# Fitting a minibinder to a Panacea domain-containing protein

This site on a Panacea domain-containing protein from *Acinetobacter baumannii* posed a mixed chemical problem. Its strands offered hydrophobic side chains to cover, while a neighboring helix set an aromatic ring among charged groups, which are costly to bury without partners. All structures and binding changes described here were computed, not measured.

Target sequence: MNKKISAMDVANYIVWYVNNNFVDNLTLTPLKLQKVLYYVHAEYLARNNGKPLFNENVEKWQYGPVVRNVYFEFKIHGTDHIQFPHSILKVTESTDGIPSFEMIEFNEDVIESCPDTASLIKDVVDKLIEVPAFDLVEKTHQEPMWADDKVRILSGERGLVYDNAEITKYFQSNKII

Starting binder, 63 residues: MSEKKKLIIEKLKILLDYYSDGSSSSDDDDDDDFSPSASNPSSSSSTKRYLYLIKEALRFLQQ

Predicted starting complex, target first:
């Protein structure tokens, strides 16, 4: 269990799983992807006593929890269904000081090599995928981690981040699945 | 332009948008978005280096 899983790895896996296992009248929009991604993160925290699946922060936005880099990657889809995982560009600096690029294609084995993690993601997706995106937003708004900061969020305060310890404590007592 | 090059350019624009959004480099603030808040965490200089690298990569690829 030493391989680091990113929020993008999880988001892409959700996209892949939905499109390969659910058909007809199912819409995975960028908004719904963010909510499902959050509940995967929250379920993992609850099952693992506060150890996170990915290290990216979850931010408190008007429409609930958002992982910021995942937002920028998928927002091009607007309110449309996301049909395919996205490749990930890695930019590094070579020893010459010249940019080097690596395009990393989606590989489900990044997640599937961790069977407990794969099972957890599928369980959360199976539970939530038919819930309309707006109802998931409302669900997040009713949880204290968001609700206690509502005035600050709606006033436009930036940089509000979920505390993984609070998420863990809440969902250990308030099961997602 | 090759399809791979086009995709790399689009991904670099996403990264630019991501890193620039946190710094709010234009719009309603003029020139003072280079505020000292970025100077406290030493990661602000590495973020600026990475942003520079993204911008240089775009310049080279789009010439």
């Amino acid at each position: 269990m030493n391989k680091k899983i990113s929020a993008m790895d999880v988001a892409n896996y959700i996209v892949w799983y939905v499109n390969n296992n659910f058909v007809d009248n199912l819409t995975l929009t960028p908004l719904k992807l963010q909510k499902v991604l959050y509940y995967v993160h929250a379920e993992y925290l609850a099952r693992n006593n506060g150890k996170p699946l990915f290290n990216e922060n979850v931010e408190k936005w008007q429409y609930g929890p958002v992982v910021r880099n995942v937002y920028f990657e998928f927002k091009i889809h607007g309110t449309d269904h996301i049909q395919f995982p996205h490749s990930i560009l890695k930019v590094t600096e070579s020893t010459d000081g010249i940019p080097s690029f690596e395009m990393i294609e989606f590989n489900e084995d990044v997640i599937e090599s961790c069977p407990d993690t794969a099972s957890l993601i599928k369980d959360v997706v199976d539970k939530l995928i038919e819930v309309p995106a707006f109802d998931l937003v409302e669900k997040t708004h009713q949880e204290p981690m968001w609700a206690d900061d509502k005035v600050r969020i709606l006033s436009g305060e930036r940089g509000l981040v979920y505390d993984n310890a609070e998420i863990t404590k809440y969902f250990q007592s308030n099961k997602i699945i | 332009m090759s399809e791979k090059k086009k995709l790399i350019i689009e991904k670099l624009k996403i990264l630019l948008d991501y890193y620039s959004d946190g710094s709010s480099s234009s719009d309603d603030d003029d020139d003072d978005d280079f505020s000292p808040s970025a100077s406290n965490p030493s990661s602000s200089s590495s973020t600026k280096r990475y942003l520079y690298l993204i911008k240089e990569a775009l310049r080279f690829l789009q010439q």

The binder's first helix ran from target Met103, past Leu89 and Phe72, to Arg68 and Arg158. Its second helix lay against target Val91, Glu93, Pro99 and Phe101. Each step made substitutions in the current lead, the best design up to that point.

## The target's strands around Leu89 and Phe101

In the first step, Leu7Met, Leu15Met and Ala57Gly left predicted binding about unchanged and were not kept. In a shifted pose, binder Met7 still met target Met103, and Met15 settled onto target Leu89 and Val91. Gly57 only grazed target Pro99 and Phe101, so gains and losses may have cancelled.

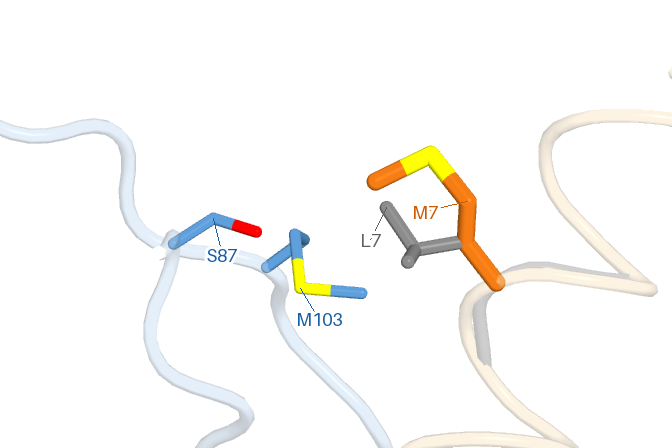
Leu7Met, with the old side chain gray, the new one orange, and target Ser87 and Met103 blue. Only one of the repeated predictions is pictured each time, with dashes for its possible hydrogen bonds; the text counts only contacts that most of the models share.

In this binder, Ile8Leu, Lys11Met and Leu12Trp reduced predicted binding. No reliable pose emerged, leaving only the old contacts as clues. Methionine could not replace the salt bridge from binder Lys11 to target Glu73, and tryptophan may have crowded target Leu89 and Phe101.

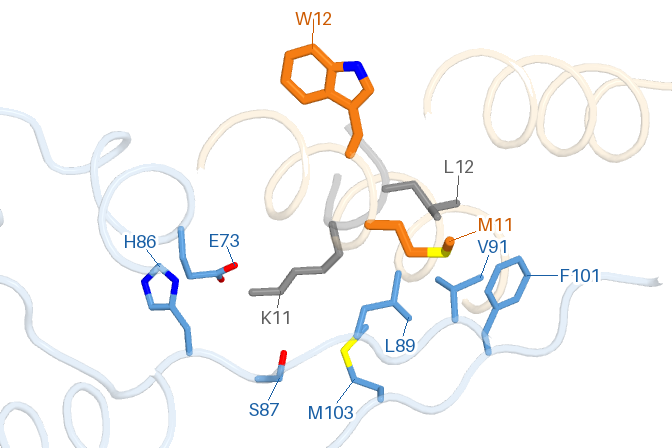
Leu12Trp and Lys11Met laid onto the lead's pose, near target Glu73, Leu89 and Phe101.

The Lys11Thr, Leu12Ile, Arg49Ile and Ala57Glu variant was a weaker predicted binder than the current lead. Its placement was uncertain. It removed the charges that had paired with target Glu73 and Glu93 and introduced an acid where alanine had met nonpolar target Pro99 and Phe101, all plausible costs.

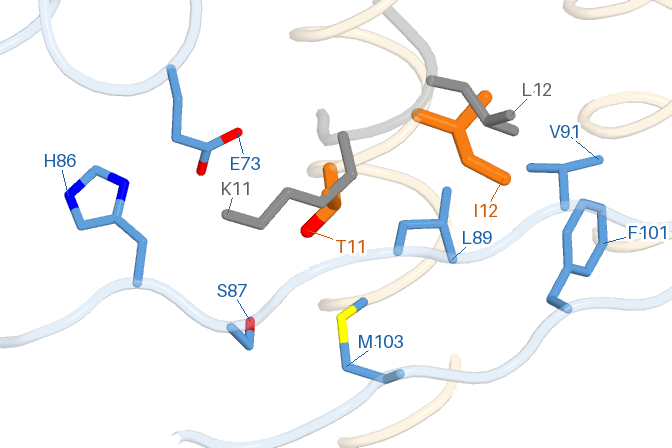
Lys11Thr and Leu12Ile laid onto the lead's pose, near target Glu73, Leu89 and Phe101.

Carrying Leu12Val, Leu15His, Asp21Thr and Ala57Gly, the binder roughly matched the current lead in modelled binding and did not replace it. Binder His15 hydrogen-bonded to target Glu73, but Thr21 lost the salt bridges to target Arg68 and Arg158. The pose shifted, trading packing by binder Leu7 and Ile14 for packing by Phe34 and Ile54, apparently an even exchange.

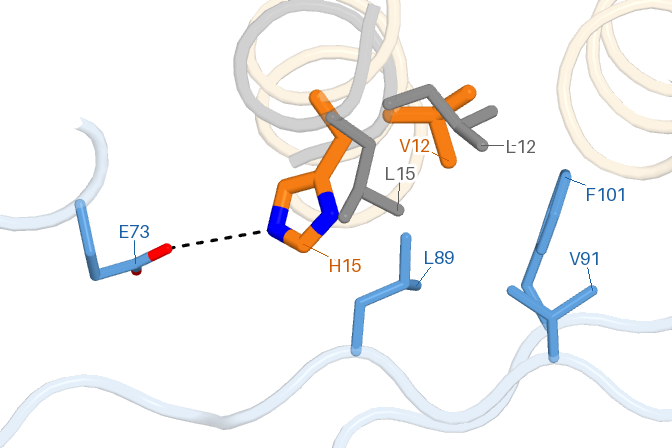
Leu12Val and Leu15His with target Glu73, Leu89, Val91 and Phe101.

## The target's helix around Phe72 and Glu73

Placed in the current lead, Leu7Ile, Ile14Val, Leu53Glu and Leu61Lys seemed unfavorable to predicted binding. The complex could not be modelled with confidence. Valine offered less surface to target Phe72, and charged residues replaced leucines that had covered target Pro99 and Phe101, with possible repulsion from target Glu93.

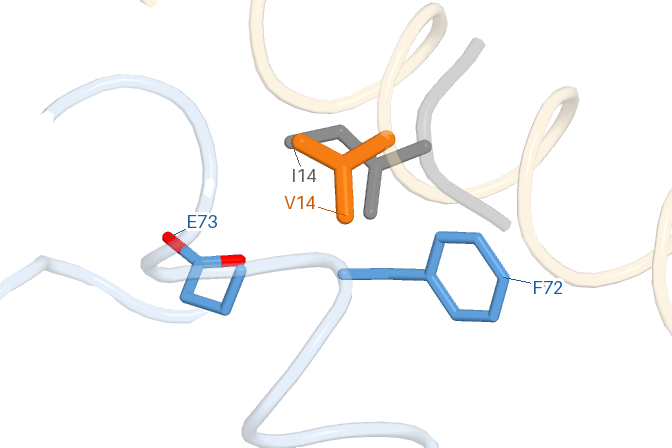
Ile14Val with target Phe72 and Glu73.

Taken as a pair, Leu12Phe and Ile14Phe appeared to disfavor modelled binding. Binder Leu12 had rested on target Leu89 and Phe101, and binder Ile14 on target Phe72 and Glu73. One or both rings may have been too bulky, though there was no dependable pose to confirm it.

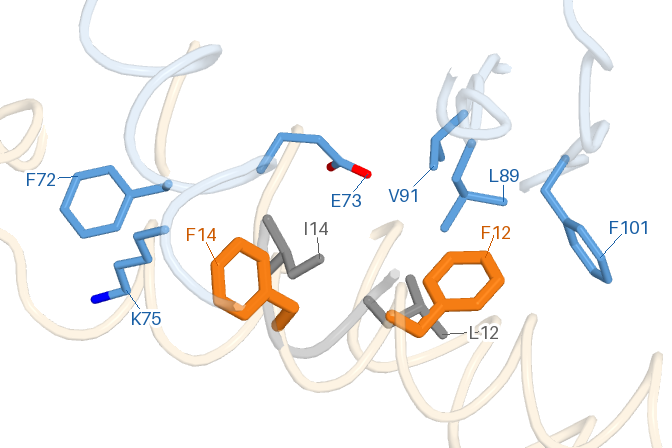
Leu12Phe and Ile14Phe with target Phe72, Glu73, Leu89 and Phe101.

Lys11Val, Tyr18Trp, Arg49Lys and Leu53Asn weakened predicted binding and left the pose unresolved. Valine could not pair with target Glu73, and tryptophan may have fitted poorly where binder Tyr18 had lain against target Arg68, Asn69 and Phe72.

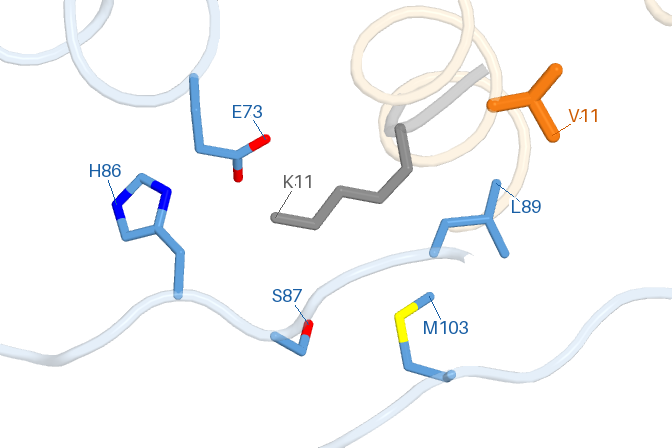
Lys11Val laid onto the lead's pose, near target Glu73, Ser87 and Leu89.

In this binder, Ile14Phe, Leu15Phe, Tyr18His and Ala57Leu lowered computed binding. No clear arrangement emerged. Histidine offered the target's helix a smaller ring than tyrosine, while the other substitutions added bulk, perhaps too much near target Phe72 or Pro99.

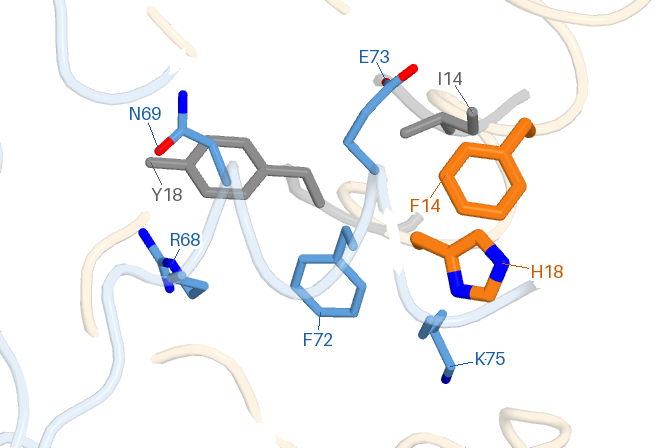
Tyr18His and Ile14Phe with target Arg68, Asn69, Phe72 and Glu73.

The Ile14Leu, Asp21Asn and Leu61Val variant was predicted to bind more weakly than the current lead. Conservative as these substitutions looked, the pose became unreliable. Asparagine resembled binder Asp21 in shape but lacked its charge for target Arg68 and Arg158. Since that charge had been lost earlier without net cost, altered packing may also have mattered.

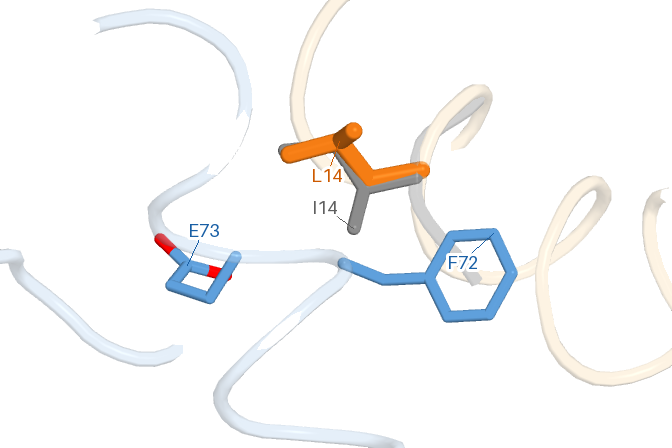
Ile14Leu with target Phe72 and Glu73.

Carrying Lys11Ile and Ala57Thr, the binder formed a weaker modelled interaction than the current lead, with no settled pose. Binder Lys11 had paired with target Glu73 and hydrogen-bonded to the backbone of target Ser87. An isoleucine side chain could do neither, although the threonine may have shared the blame.

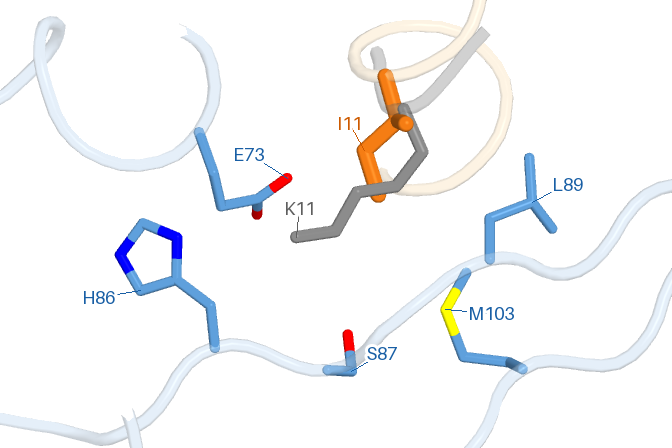
Lys11Ile laid onto the lead's pose, near target Glu73, Ser87 and Leu89.

## The site's edges, from target Met103 to Arg68

Lys5Gln, Leu7Phe, Glu10Ser and Gly22Val seemed inconsequential for predicted binding and were not kept. Binder Phe7 retained the contact with target Met103, Val22 only brushed target Arg68, and binder positions 5 and 10 still lacked steady partners. A shift in pose brought binder Leu15 onto target Leu89.

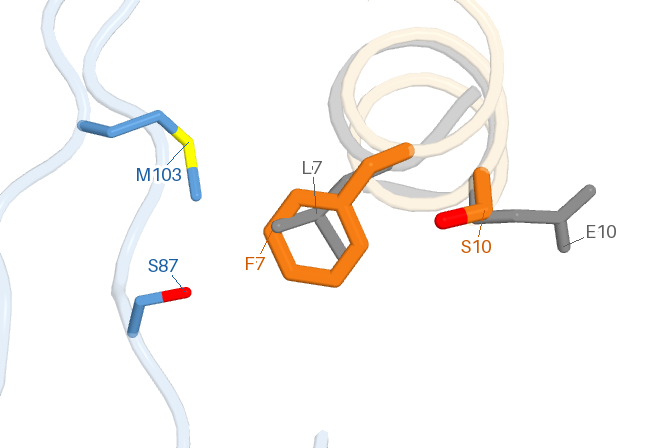
Leu7Phe and Glu10Ser with target Ser87 and Met103.

Taken together, Leu7Gly, Leu12Ile, Leu15Met and Arg49Ile appeared to disfavor computed binding. The binder could not be placed reliably, perhaps because glycine left no side chain for target Met103 and Ile49 offered no charge to target Glu93.

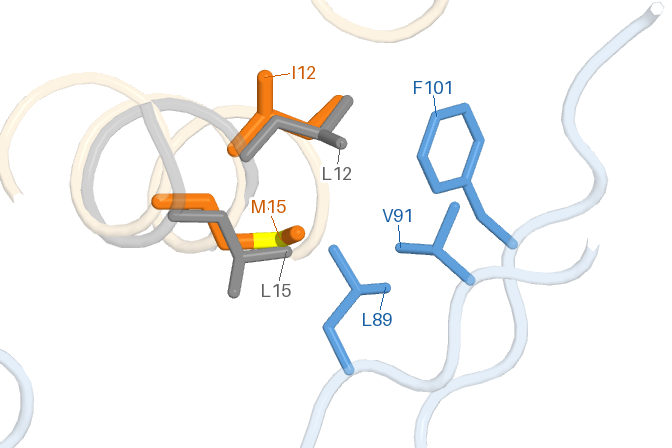
Leu12Ile and Leu15Met with target Leu89, Val91 and Phe101.

Lys11Ile, Asp17Glu and Ala57Leu weakened modelled binding and left the pose in doubt. Binder Glu17 kept the charge that had paired with target Lys75, but target Glu73 again lost its lysine partner, and leucine may have crowded target Pro99 and Phe101.

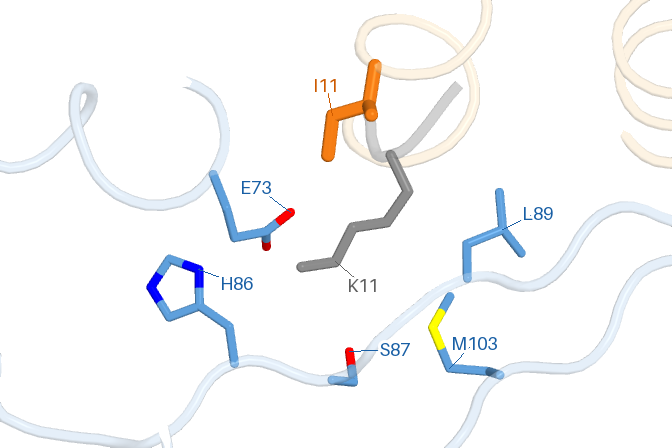
Lys11Ile laid onto the lead's pose, near target Glu73, Ser87 and Leu89.

In this binder, Leu7Ile and Arg49Met reduced expected binding, and no trustworthy pose remained. Methionine preserved much of the arginine's length but could not form its salt bridge to target Glu93. That suggested a role for charge, although changed branching beside target Met103 could not be excluded.

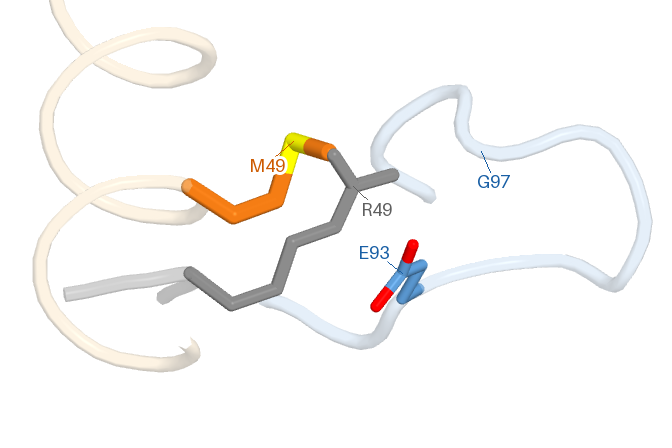
Arg49Met with target Glu93 and Gly97.

The Leu7Phe, Gly22Val and Ser25Asp variant was a far stronger predicted binder and became the current lead. Where serine had made no steady contact, binder Asp25 formed salt bridges with target Arg68 and Arg158. Val22 now leaned on target Arg68, and Phe7 on target Ser87 and Met103. As the pose shifted, binder Asp21 gained a backbone hydrogen bond to target Arg68, while Ile14 left target Glu73 and Asp17 lost its bridge to target Lys75.

Phe7 and Val22 had appeared together before without benefit, which pointed toward the new acid. That earlier step had carried other substitutions, however, so the credit remained an inference.

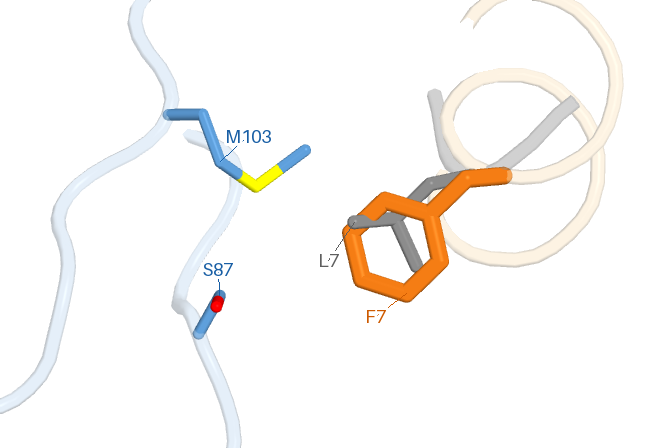
Leu7Phe with target Ser87 and Met103.

## The binder's second helix and its neighbors

Carrying Glu10Phe, Arg49Thr and Tyr50Phe, the binder formed a far weaker predicted interaction than the current lead, and its pose became uncertain. Threonine could not form the salt bridge to target Glu93, and phenylalanine lacked the hydroxyl with which binder Tyr50 had presumably hydrogen-bonded to the backbone of target Val91. Binder Glu10 had made no steady contact, so its part was unclear.

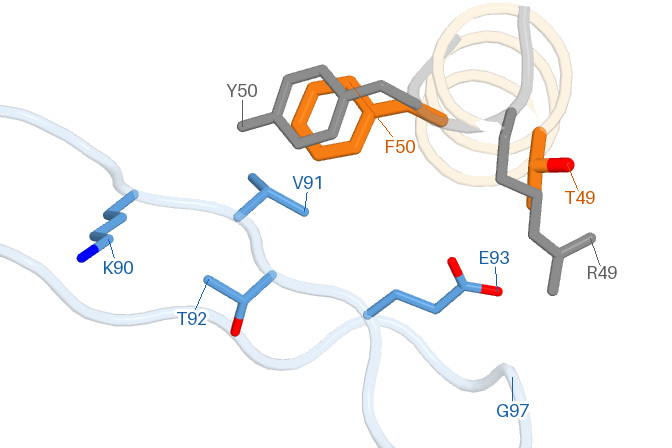
Tyr50Phe and Arg49Thr with target Val91, Thr92 and Glu93.

Placed in the current lead, Lys4Glu and Leu61Val seemed favorable to predicted binding and were both kept. Binder position 4 still had no steady partner, and Val61 stayed on target Phe101, so these contacts did not explain the gain. Elsewhere, binder Ile14 regained target Glu73 and binder Phe60 reached target Ile98, suggesting an indirect effect.

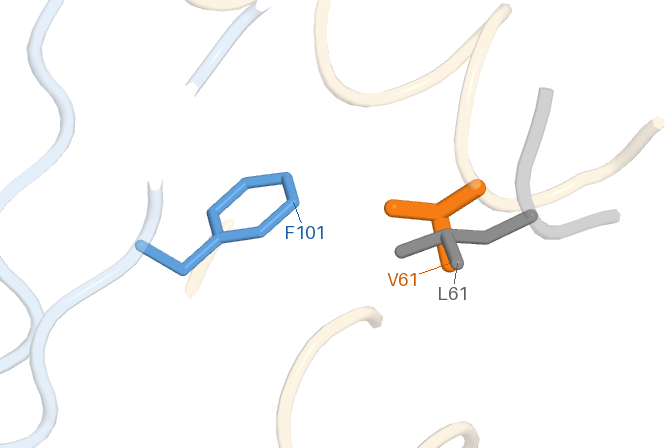
Leu61Val with target Phe101.

Taken together, Ile8Leu, Asp27Glu, Tyr50Met and Ala57Gly appeared to favor modelled binding and were carried forward. Binder Leu8 reached target Leu89 as well as Phe101, while Glu27 made no steady contact. Met50 stayed on target Val91 without the hydrogen bond, which was evidently dispensable here. Gly57 made little contact itself but may have let the helix settle differently: binder Tyr52 and Glu56 met target Gly97 and Pro99, respectively, while binder Leu53 and Phe60 gave up some packing.

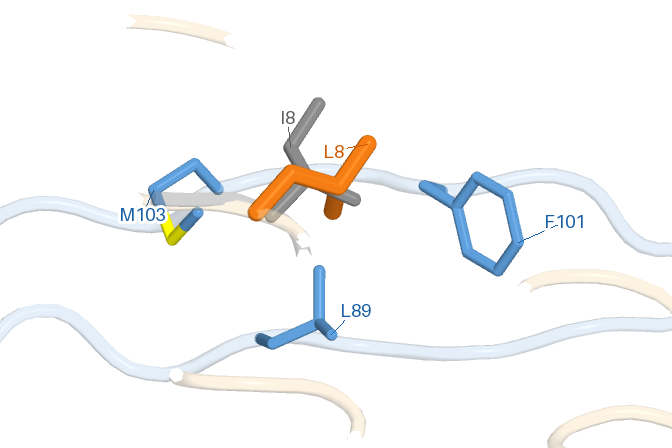
Ile8Leu with target Leu89, Phe101 and Met103.

## The whole interface

The best design combined Lys4Glu, Leu7Phe, Ile8Leu, Gly22Val, Ser25Asp, Asp27Glu, Tyr50Met, Ala57Gly and Leu61Val. It was predicted to bind far better than the start, through a confidently modelled interface.

Final sequence: MSEEKKFLIEKLKILLDYYSDVSSDSEDDDDDDFSPSASNPSSSSSTKRMLYLIKEGLRFVQQ

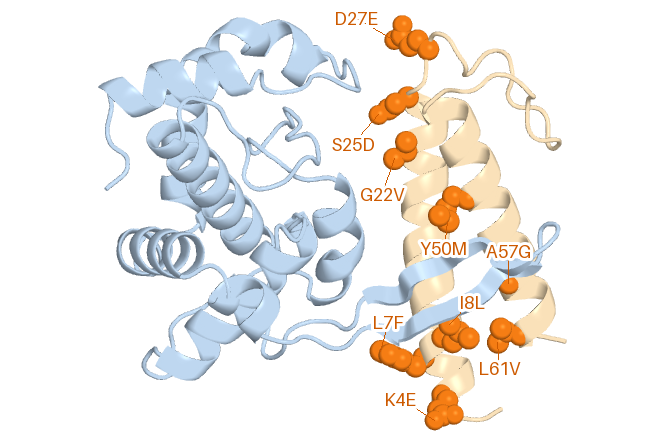
The final complex, with the target pale blue, the binder pale orange, and side chains that differ from the start as orange spheres.

The predictions favored complementary charges around a hydrophobic surface: binder Asp21 and Asp25 facing target Arg68 and Arg158, binder Lys11 facing target Glu73, and binder Arg49 facing target Glu93. On the target's strands, they favored binder Phe7 against Met103, leucines at binder positions 8, 12 and 15 around Leu89, binder Met50 on Val91, and binder Leu53 on Pro99. Binder Ile14 and Tyr18 covered target Phe72.

The predictions argued against replacing binder Lys11, Ile14, Tyr18 or Arg49, and against aromatic residues at binder position 12, polar ones at 53, or side chains larger than alanine at 57. Every variant with such a substitution fared worse, although each also carried other changes.